A phenylalanine on a surface loop is the most distinctive residue of this site on MsrB, a peptide methionine sulfoxide reductase from Gammaproteobacteria. The binder facing it has 63 residues and three helices. All structures and outcomes here come from computation, and none from measurement.

Target sequence: MSKDGWKGPLSEAAEAVTQQGATERPFSGQYLYEEGQGTYHCVVCGQALFLSDSKFDAGCGWPSFFEAASPGAIRYLQDNSHGMVRVEIRCSQCDAHLGHVFDDGPAPTHKRYCLNSVAMDFEPA

Starting binder: NEEFKKEFKKFSREMYKKNKQGLSDEELEKLLKEAFEKFKSFNFKDAEDEEEFKKKFKSKFYL

Predicted starting complex, target first:
């Protein structure tokens, strides 16, 4: 059975990412080149996760943001798998897997939140 | 480095196009390995720099 998101059934890809921790293929996600103003919501529960104002070109294969939409939107988990120290990020409301955050981003936060596009639903302003 | 940014944009757009056309996992891996070697040359003078580039490359291309 498929899992429902806030606007209807999740795609197989969205379910794999948000519920099973899969990672979307690099350079494939629909929001990689999204430049419009608006809000990126959790595809599962609809919580606002990121605003277009913080989206930047990180030179990476996934959409990147330098800060979350609000201080409490993101849950952080240390991921020490495979000999790397990474920080997994999840939706704080429904625990959907979103991606990872790194410390090599731009001012003001110096953070690079890398998001799987299928974990988000973009609402144009 | 403006040349690096320009070359990365070109690579990124090409990869996006290839993905839409049905790029296989094997082809993707080959192209990422080629990208590693290409972009390494923009940034490195020695082996220690190579290991640091590898970490950054991995975090940006193999999430």
């Amino acid at each position: 059975m498929s899992k429902d998101g806030w606007k209807g059934p999740l795609s197989e890809a969205a379910e794999a990412v948000t519920q099973q921790g899969a990672t979307e293929r690099p350079f494939s996600g629909q929001y990689l080149y999204e430049e419009g103003q608006g809000t990126y919501h959790c595809v599962v529960c609809g919580q606002a996760l990121f605003l277009s104002d913080s989206k930047f070109d990180a030179g990476c294969g996934w959409p990147s943001f330098f800060e979350a939409a609000s201080p409490g939107a993101i849950r952080y988990l240390q991921d020490n798998s495979h000999g790397m120290v990474r920080v997994e990020i999840r939706c704080s409301q429904c625990d959907a897997h979103l991606g990872h955050v790194f410390d090599d981003g731009p001012a003001p936060t110096h953070k690079r939140y890398c998001l799987n596009s299928v974990a988000m639903d973009f609402e144009p302003a | 480095n403006e040349e690096f940014k320009k070359e990365f944009k070109k690579f990124s757009r090409e990869m996006y196009k290839k993905n839409k056309q049905g790029l296989s996992d094997e082809e993707l891996e080959k192209l990422l390995k080629e990208a590693f070697e290409k972009f390494k040359s923009f940034n490195f003078k020695d082996a220690e720099d190579e290991e640091e580039f590898k970490k950054k490359f991995k975090s940006k291309f193999y999430l």

That phenylalanine is target F27, and binder F8, F11, S12, M15 and F61 initially gather around it. Nearby, target R25 meets binder N19, L23, D25 and L28. Helix 3 reaches target C60, G61 and R112, while the binder's last residue lies against target W62 and C114. Each candidate is made from the best design so far, called the template, and compared with it. Mutations always refer to the binder.

## Candidate 1: position 13

For R13N, predicted binding is about unchanged from the template. This helix 1 residue hydrogen bonds to target Y33 through its backbone, and asparagine keeps that bond while adding one from its side chain. The extra bond brings no evident benefit, and R13 stays.

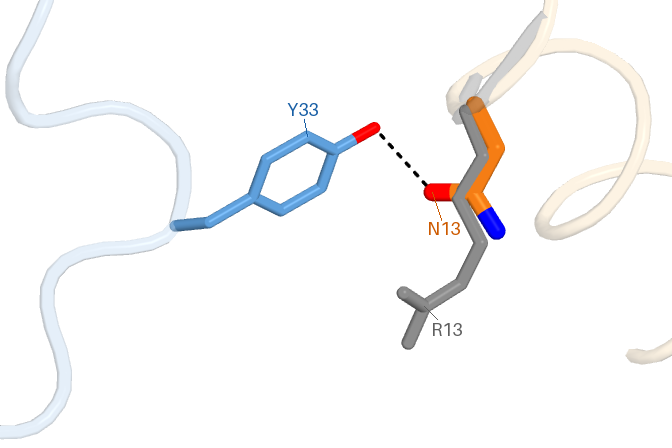
R13N beside target Y33, with the old side chain in gray, the new one in orange and the target in blue. In every panel, a dashed line is a polar contact in that particular model; the discussion ignores those that don't recur across predictions.

## Candidate 2: positions 8, 19 and 58

The computed binding outlook for F8Y/N19W/K58R is strongly negative. In the template, F8 rests on target F27, G59 and C60, K58 on target M84, and N19 hydrogen bonds to target R25 and the backbone of P26 and F27. The candidate cannot be placed reliably on the target. A bulky tryptophan may disrupt the polar network at position 19, but any of the three mutations could be responsible. None is kept.

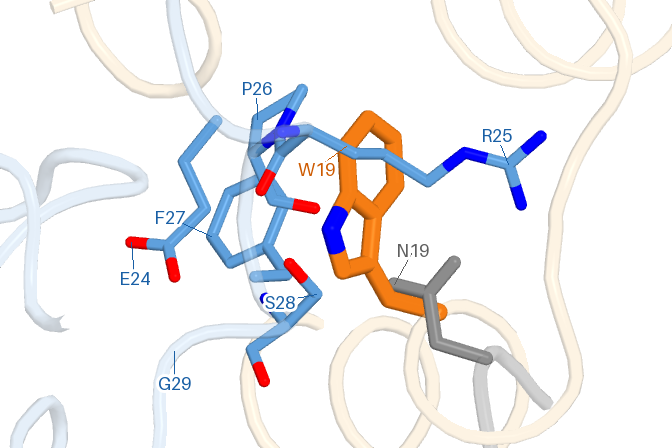
N19W laid onto the template's pose, beside the target stretch from E24 to G29.

## Candidate 3: position 63

L63Q likely makes a tighter binder than the template. The terminal leucine lies against target T23, W62, H100, F102 and C114. Glutamine keeps W62, H100 and C114, along with the backbone hydrogen bond to target R86, and its amide may suit a chain end that is probably partly exposed.

Helix 1 contacts also change: K9 reaches target D57 and S12 bonds to the backbone of target C60, while F8 and F11 leave target F27. The gain could therefore arise at either place. L63Q joins the template.

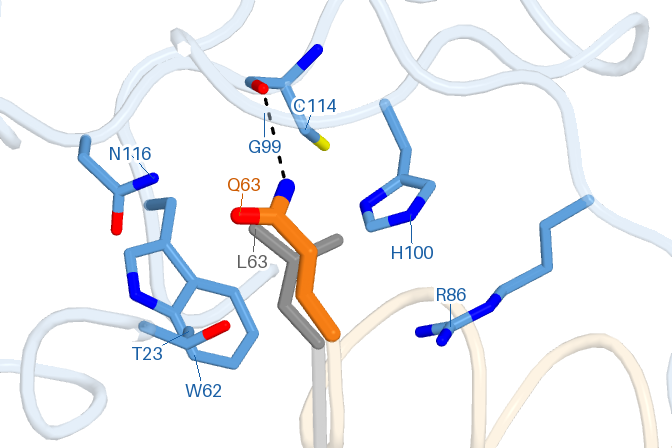
L63Q among target T23, W62, R86, H100 and C114.

## Candidate 4: positions 8, 12 and 19

The modelled interface of F8I/S12N/N19R is about as good as the template's. I8 only grazes target G59, where F8 rests against it. N12 meets target F27 and bonds to the backbone of G59, replacing serine's bonds to target Y33 and C60. R19 lies along target R25 and F27 and bonds to the P26 backbone, but brings two positive charges together. Gains and losses may cancel, and the template stays.

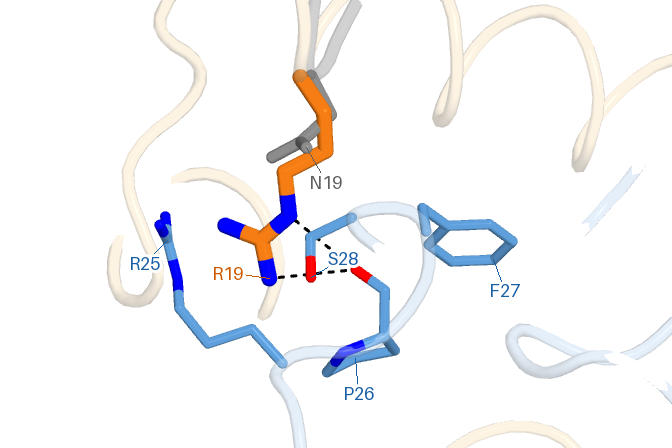
N19R beside target R25, P26, F27 and S28.

## Candidate 5: position 19

With N19D in place, the binder is predicted to engage the target better than the template does. Asparagine, late in helix 1, hydrogen bonds to target R25 and the F27 backbone. Aspartate trades those bonds for a salt bridge with R25 and still sits against target F27 and S28. The two side chains are nearly the same shape, so the complementary charge is the likely cause. N19D is carried forward.

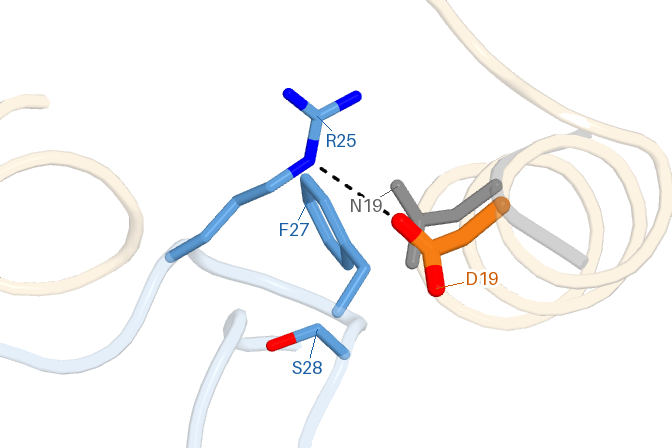
N19D with target R25, F27 and S28.

## Candidate 6: positions 4, 32 and 60

For F4L/L32I/K60R, predicted binding improves on the template. Position 4 has no lasting target contact in either form, and position 32 touches target F27 in both. In helix 3, R60 preserves lysine's bonds to the backbone of target A58 and G61. It adds a salt bridge with target D104 and lies against target R112 despite their shared charge. Arginine's broad, flat tip offers a plausible explanation, though this candidate does not isolate it. All three mutations enter the template.

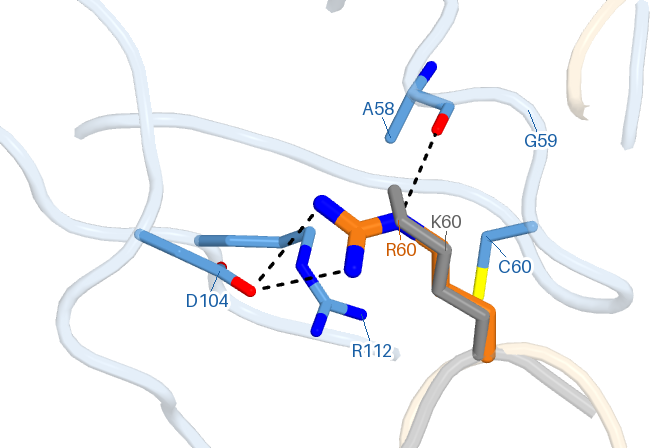
K60R among target A58, G59, C60, D104 and R112.

## Candidate 7: positions 9, 62 and 63

The predicted binding outlook for K9T/Y62I/Q63G is much poorer than the template's. Before mutation, K9 contacts target D57 and G59, Y62 brushes target W62, and Q63 rests on target W62 and C114. Afterwards no dependable binding mode emerges. Glycine removes the terminal side chain and threonine is a weaker helix former than lysine, so several causes are possible. The set is dropped.

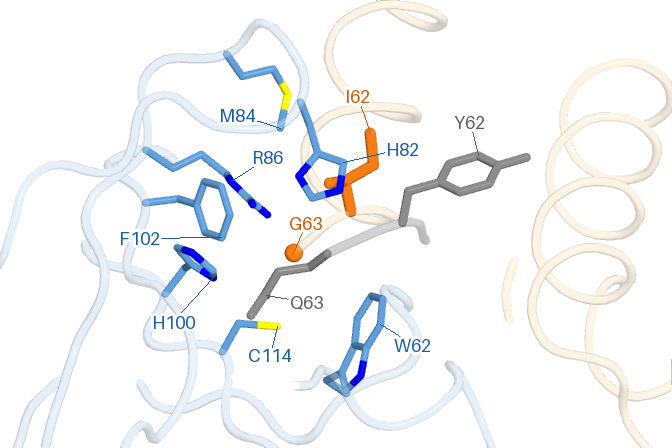
Q63G and Y62I near target W62, M84, R86, H100 and C114.

## Candidate 8: positions 49, 56 and 59

D49E/K56Q/S59T is expected to bind on par with the template. All three lie in helix 3. Position 49 makes no stable contact, and Q56 gains only a glancing one with target D104. Threonine retains serine's hydroxyl at position 59, and with it the hydrogen bond to target R112, while still touching target F102. The template is unchanged.

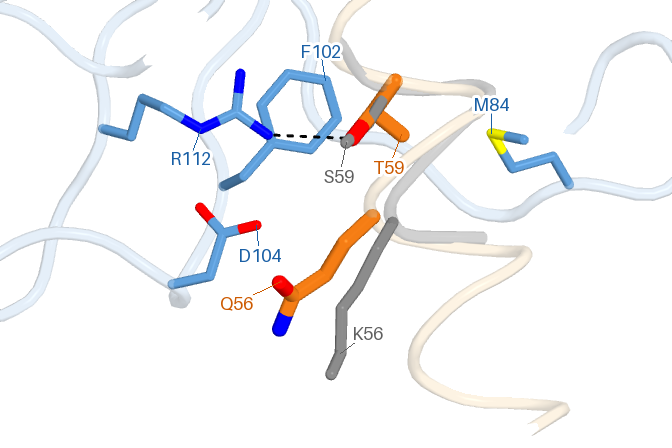
S59T and K56Q with target M84, F102, D104 and R112.

## Candidate 9: position 28

The computed interface of L28A is far worse than the template's. From helix 2, leucine spans target R25, P26 and F27, whereas alanine reaches only R25. Helix 1 also loses the contact of K9 with target D57 and the bond from S12 to target C60, although F8 regains target F27. A methyl group seems too small to cover this nonpolar patch, and L28 stays.

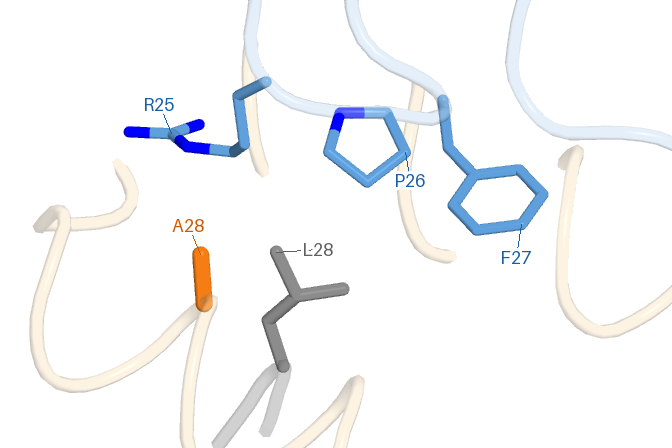
L28A facing target R25, P26 and F27.

## Candidate 10: position 32

With I32V in place, the target is predicted to be held about as well as by the template. Valine is one carbon shorter and only skims target F27, which isoleucine contacts more fully. Binder F11 and S12 also lose touch with that ring, while F61 gains target C60. Some loosening around F27 thus appears tolerable, but the template keeps I32.

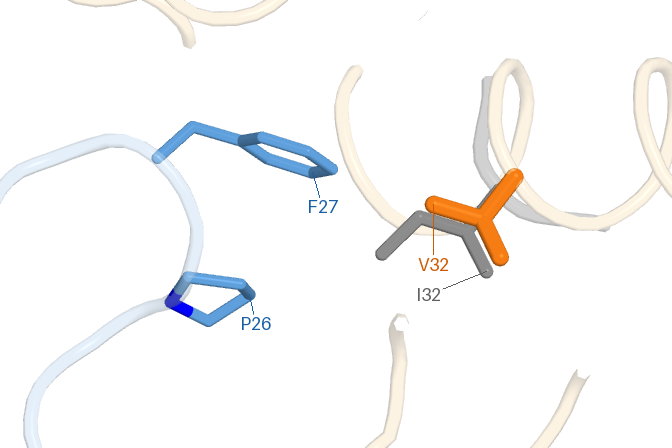
I32V beside target P26 and F27.

## Candidate 11: positions 2, 23 and 56

For E2K/L23I/K56Q, modelled binding stays about level with the template. Position 2 has no persistent target contact, and Q56 again just reaches target D104. Loop residue 23 bonds to target R25 through its backbone, which isoleucine does as leucine does. That probably explains the tolerance, and none of the mutations is retained.

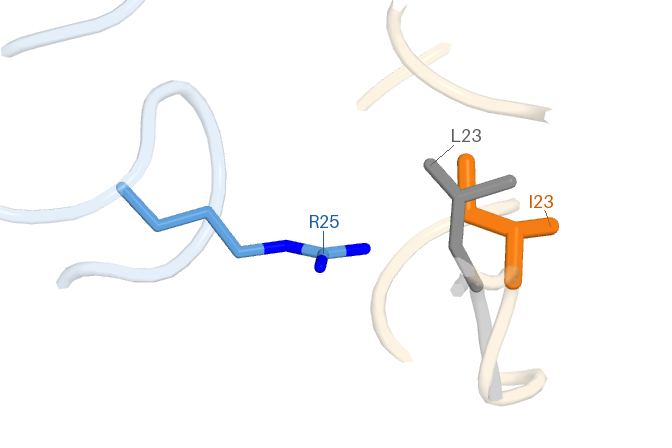
L23I next to target R25.

## Candidate 12: position 16

The computed binding outlook for Y16W is sharply negative. Tyrosine on helix 1 nestles against target L32 and Y33, but with tryptophan the complex has no trustworthy arrangement. Both are aromatic, so the larger double ring may fit poorly, or the lost hydroxyl may matter. Y16 remains.

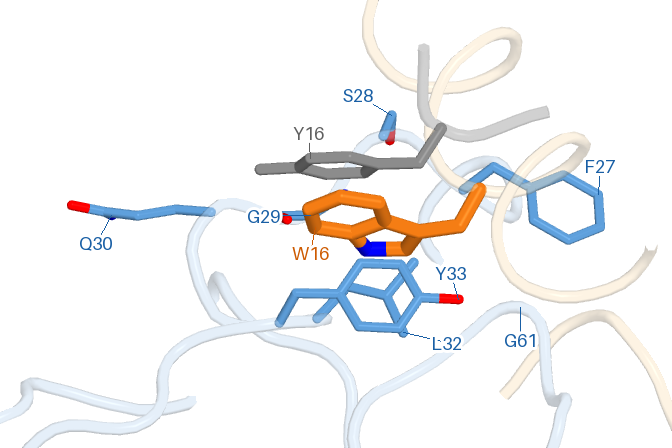
Y16W laid onto the template's pose, near target F27, S28, Q30, L32 and Y33.

## Candidate 13: position 28

L28I is predicted to be a far looser binder than the template. Leucine's contacts with target R25, P26 and F27 give way to an uncertain placement of the whole binder. Isoleucine is equally large and similarly hydrophobic, but branches next to the backbone. Together with L28A, this suggests that the position depends on leucine's shape as well as its bulk. The mutation is discarded.

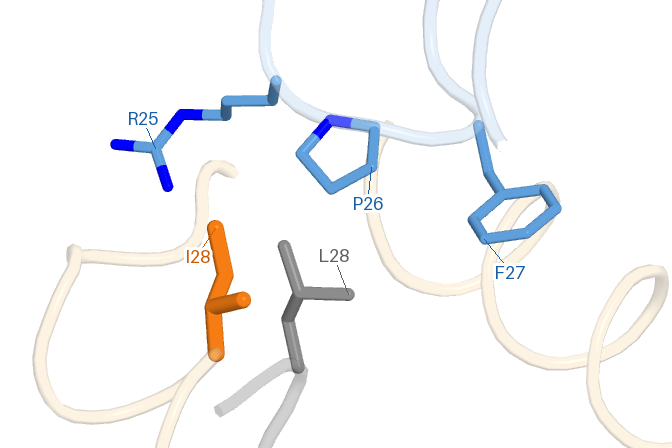
L28I facing target R25, P26 and F27.

## Candidate 14: position 60

The modelled interface of R60H roughly equals the template's. Histidine gives up the salt bridge with target D104 and the bond to target A58. It keeps the backbone pairing with target G61 and the contacts with C60 and R112, and replaces the like-charge encounter with R112 by a hydrogen bond. The D104 bridge therefore looks replaceable. R60 stays in the template.

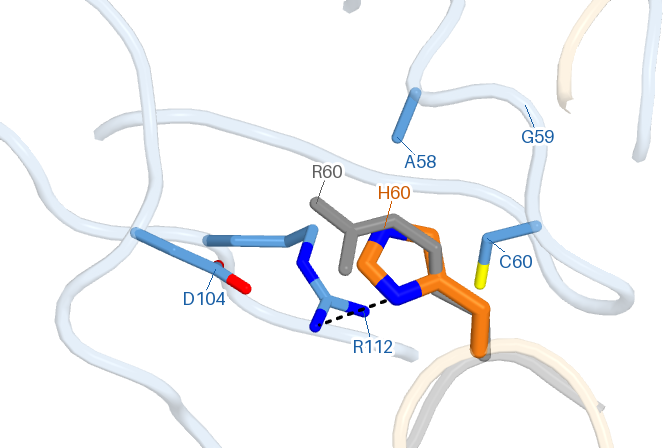
R60H among target A58, G59, C60, D104 and R112.

## Candidate 15: positions 16, 60 and 62

With Y16F/R60Y/Y62E in place, predicted engagement is far worse than the template's. F16 lacks the hydroxyl of the tyrosine beside target L32 and Y33, Y60 cannot form a salt bridge with target D104, and E62 puts a charge where a ring brushes target W62. With no reliable model of the complex, these effects cannot be separated. All three are dropped.

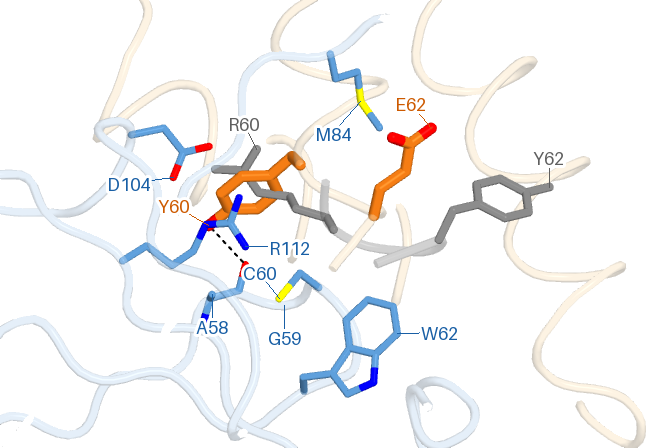
R60Y and Y62E near target C60, W62, M84, D104 and R112.

## Candidate 16: position 12

For S12N, predicted binding deteriorates greatly from the template. Serine sits between target F27 and G59, bonding to target Y33 and the C60 backbone. Asparagine keeps most of this and adds a bond to the G59 backbone, though it holds Y33 through its own backbone instead of its side chain.

These contacts do not explain so large a loss. The same mutation is part of the neutral candidate 4, so its cost may depend on the surrounding sequence. S12 is retained.

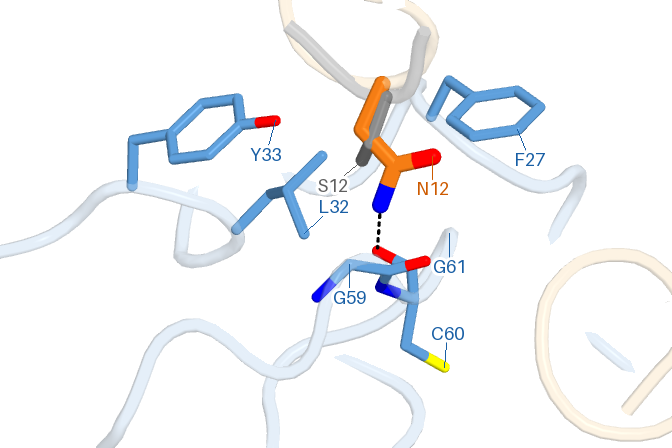
S12N among target F27, Y33, G59 and C60.

## Candidate 17: positions 13, 28 and 62

The computed binding outlook for R13Q/L28V/Y62K is strongly negative. In the template, R13 contacts target Y33 and forms a salt bridge with D57, L28 covers target R25 through F27, and Y62 grazes target W62. The candidate settles into no clear position. Short, beta-branched valine is a natural suspect given L28A and L28I, but the other mutations may contribute. None is adopted.

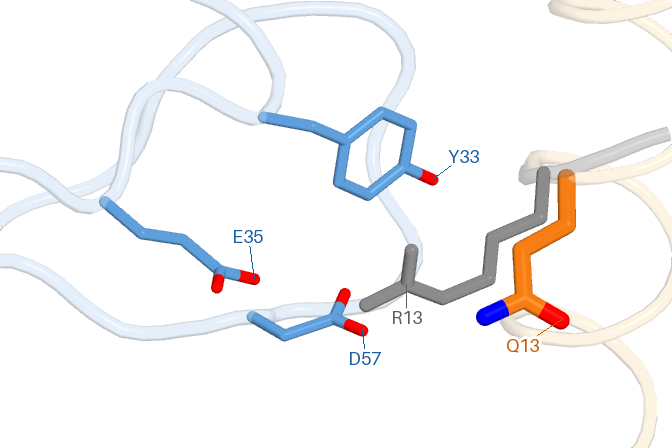
R13Q laid onto the template's pose, with target Y33, E35 and D57.

## The resulting design

The best design is candidate 6, which carries F4L/N19D/L32I/K60R/L63Q. Its interface is modelled with confidence, and it is predicted to bind far better than the starting binder.

Final binder: NEELKKEFKKFSREMYKKDKQGLSDEELEKLIKEAFEKFKSFNFKDAEDEEEFKKKFKSRFYQ

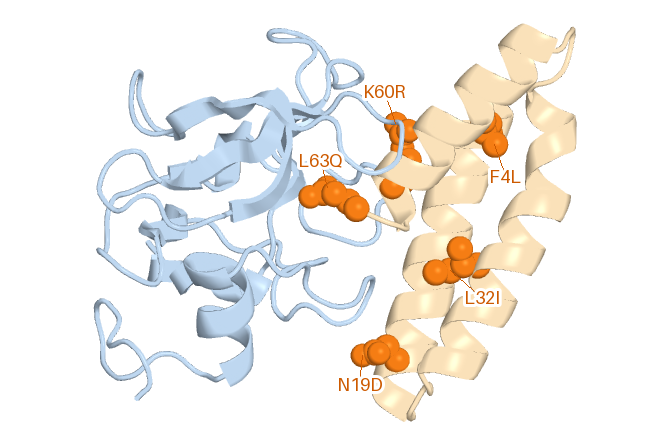
The final complex, with the target in pale blue, the binder in pale orange and the side chains that differ from the start as orange spheres.

## What this target wants

The predictions favor nonpolar cover for target F27, supplied by binder F11, M15, L28, I32 and F61, with negative charge from binder D19 and D25 beside target R25. They prefer leucine at position 28, tyrosine at 16 against target L32 and Y33, and, in the final sequence, a small serine at 12. At the other end, they favor glutamine over leucine at 63 against target W62 and C114. They accept serine or threonine at 59 for the bond to target R112, and arginine or histidine at 60, whose backbone pairs with target G61.

The same predictions argue against alanine or beta-branched residues at 28, tryptophan at 16 and asparagine alone at 12. Tryptophan at 19, glycine at 63 and replacements of binder Y62 also warrant caution, although they appear only alongside other mutations.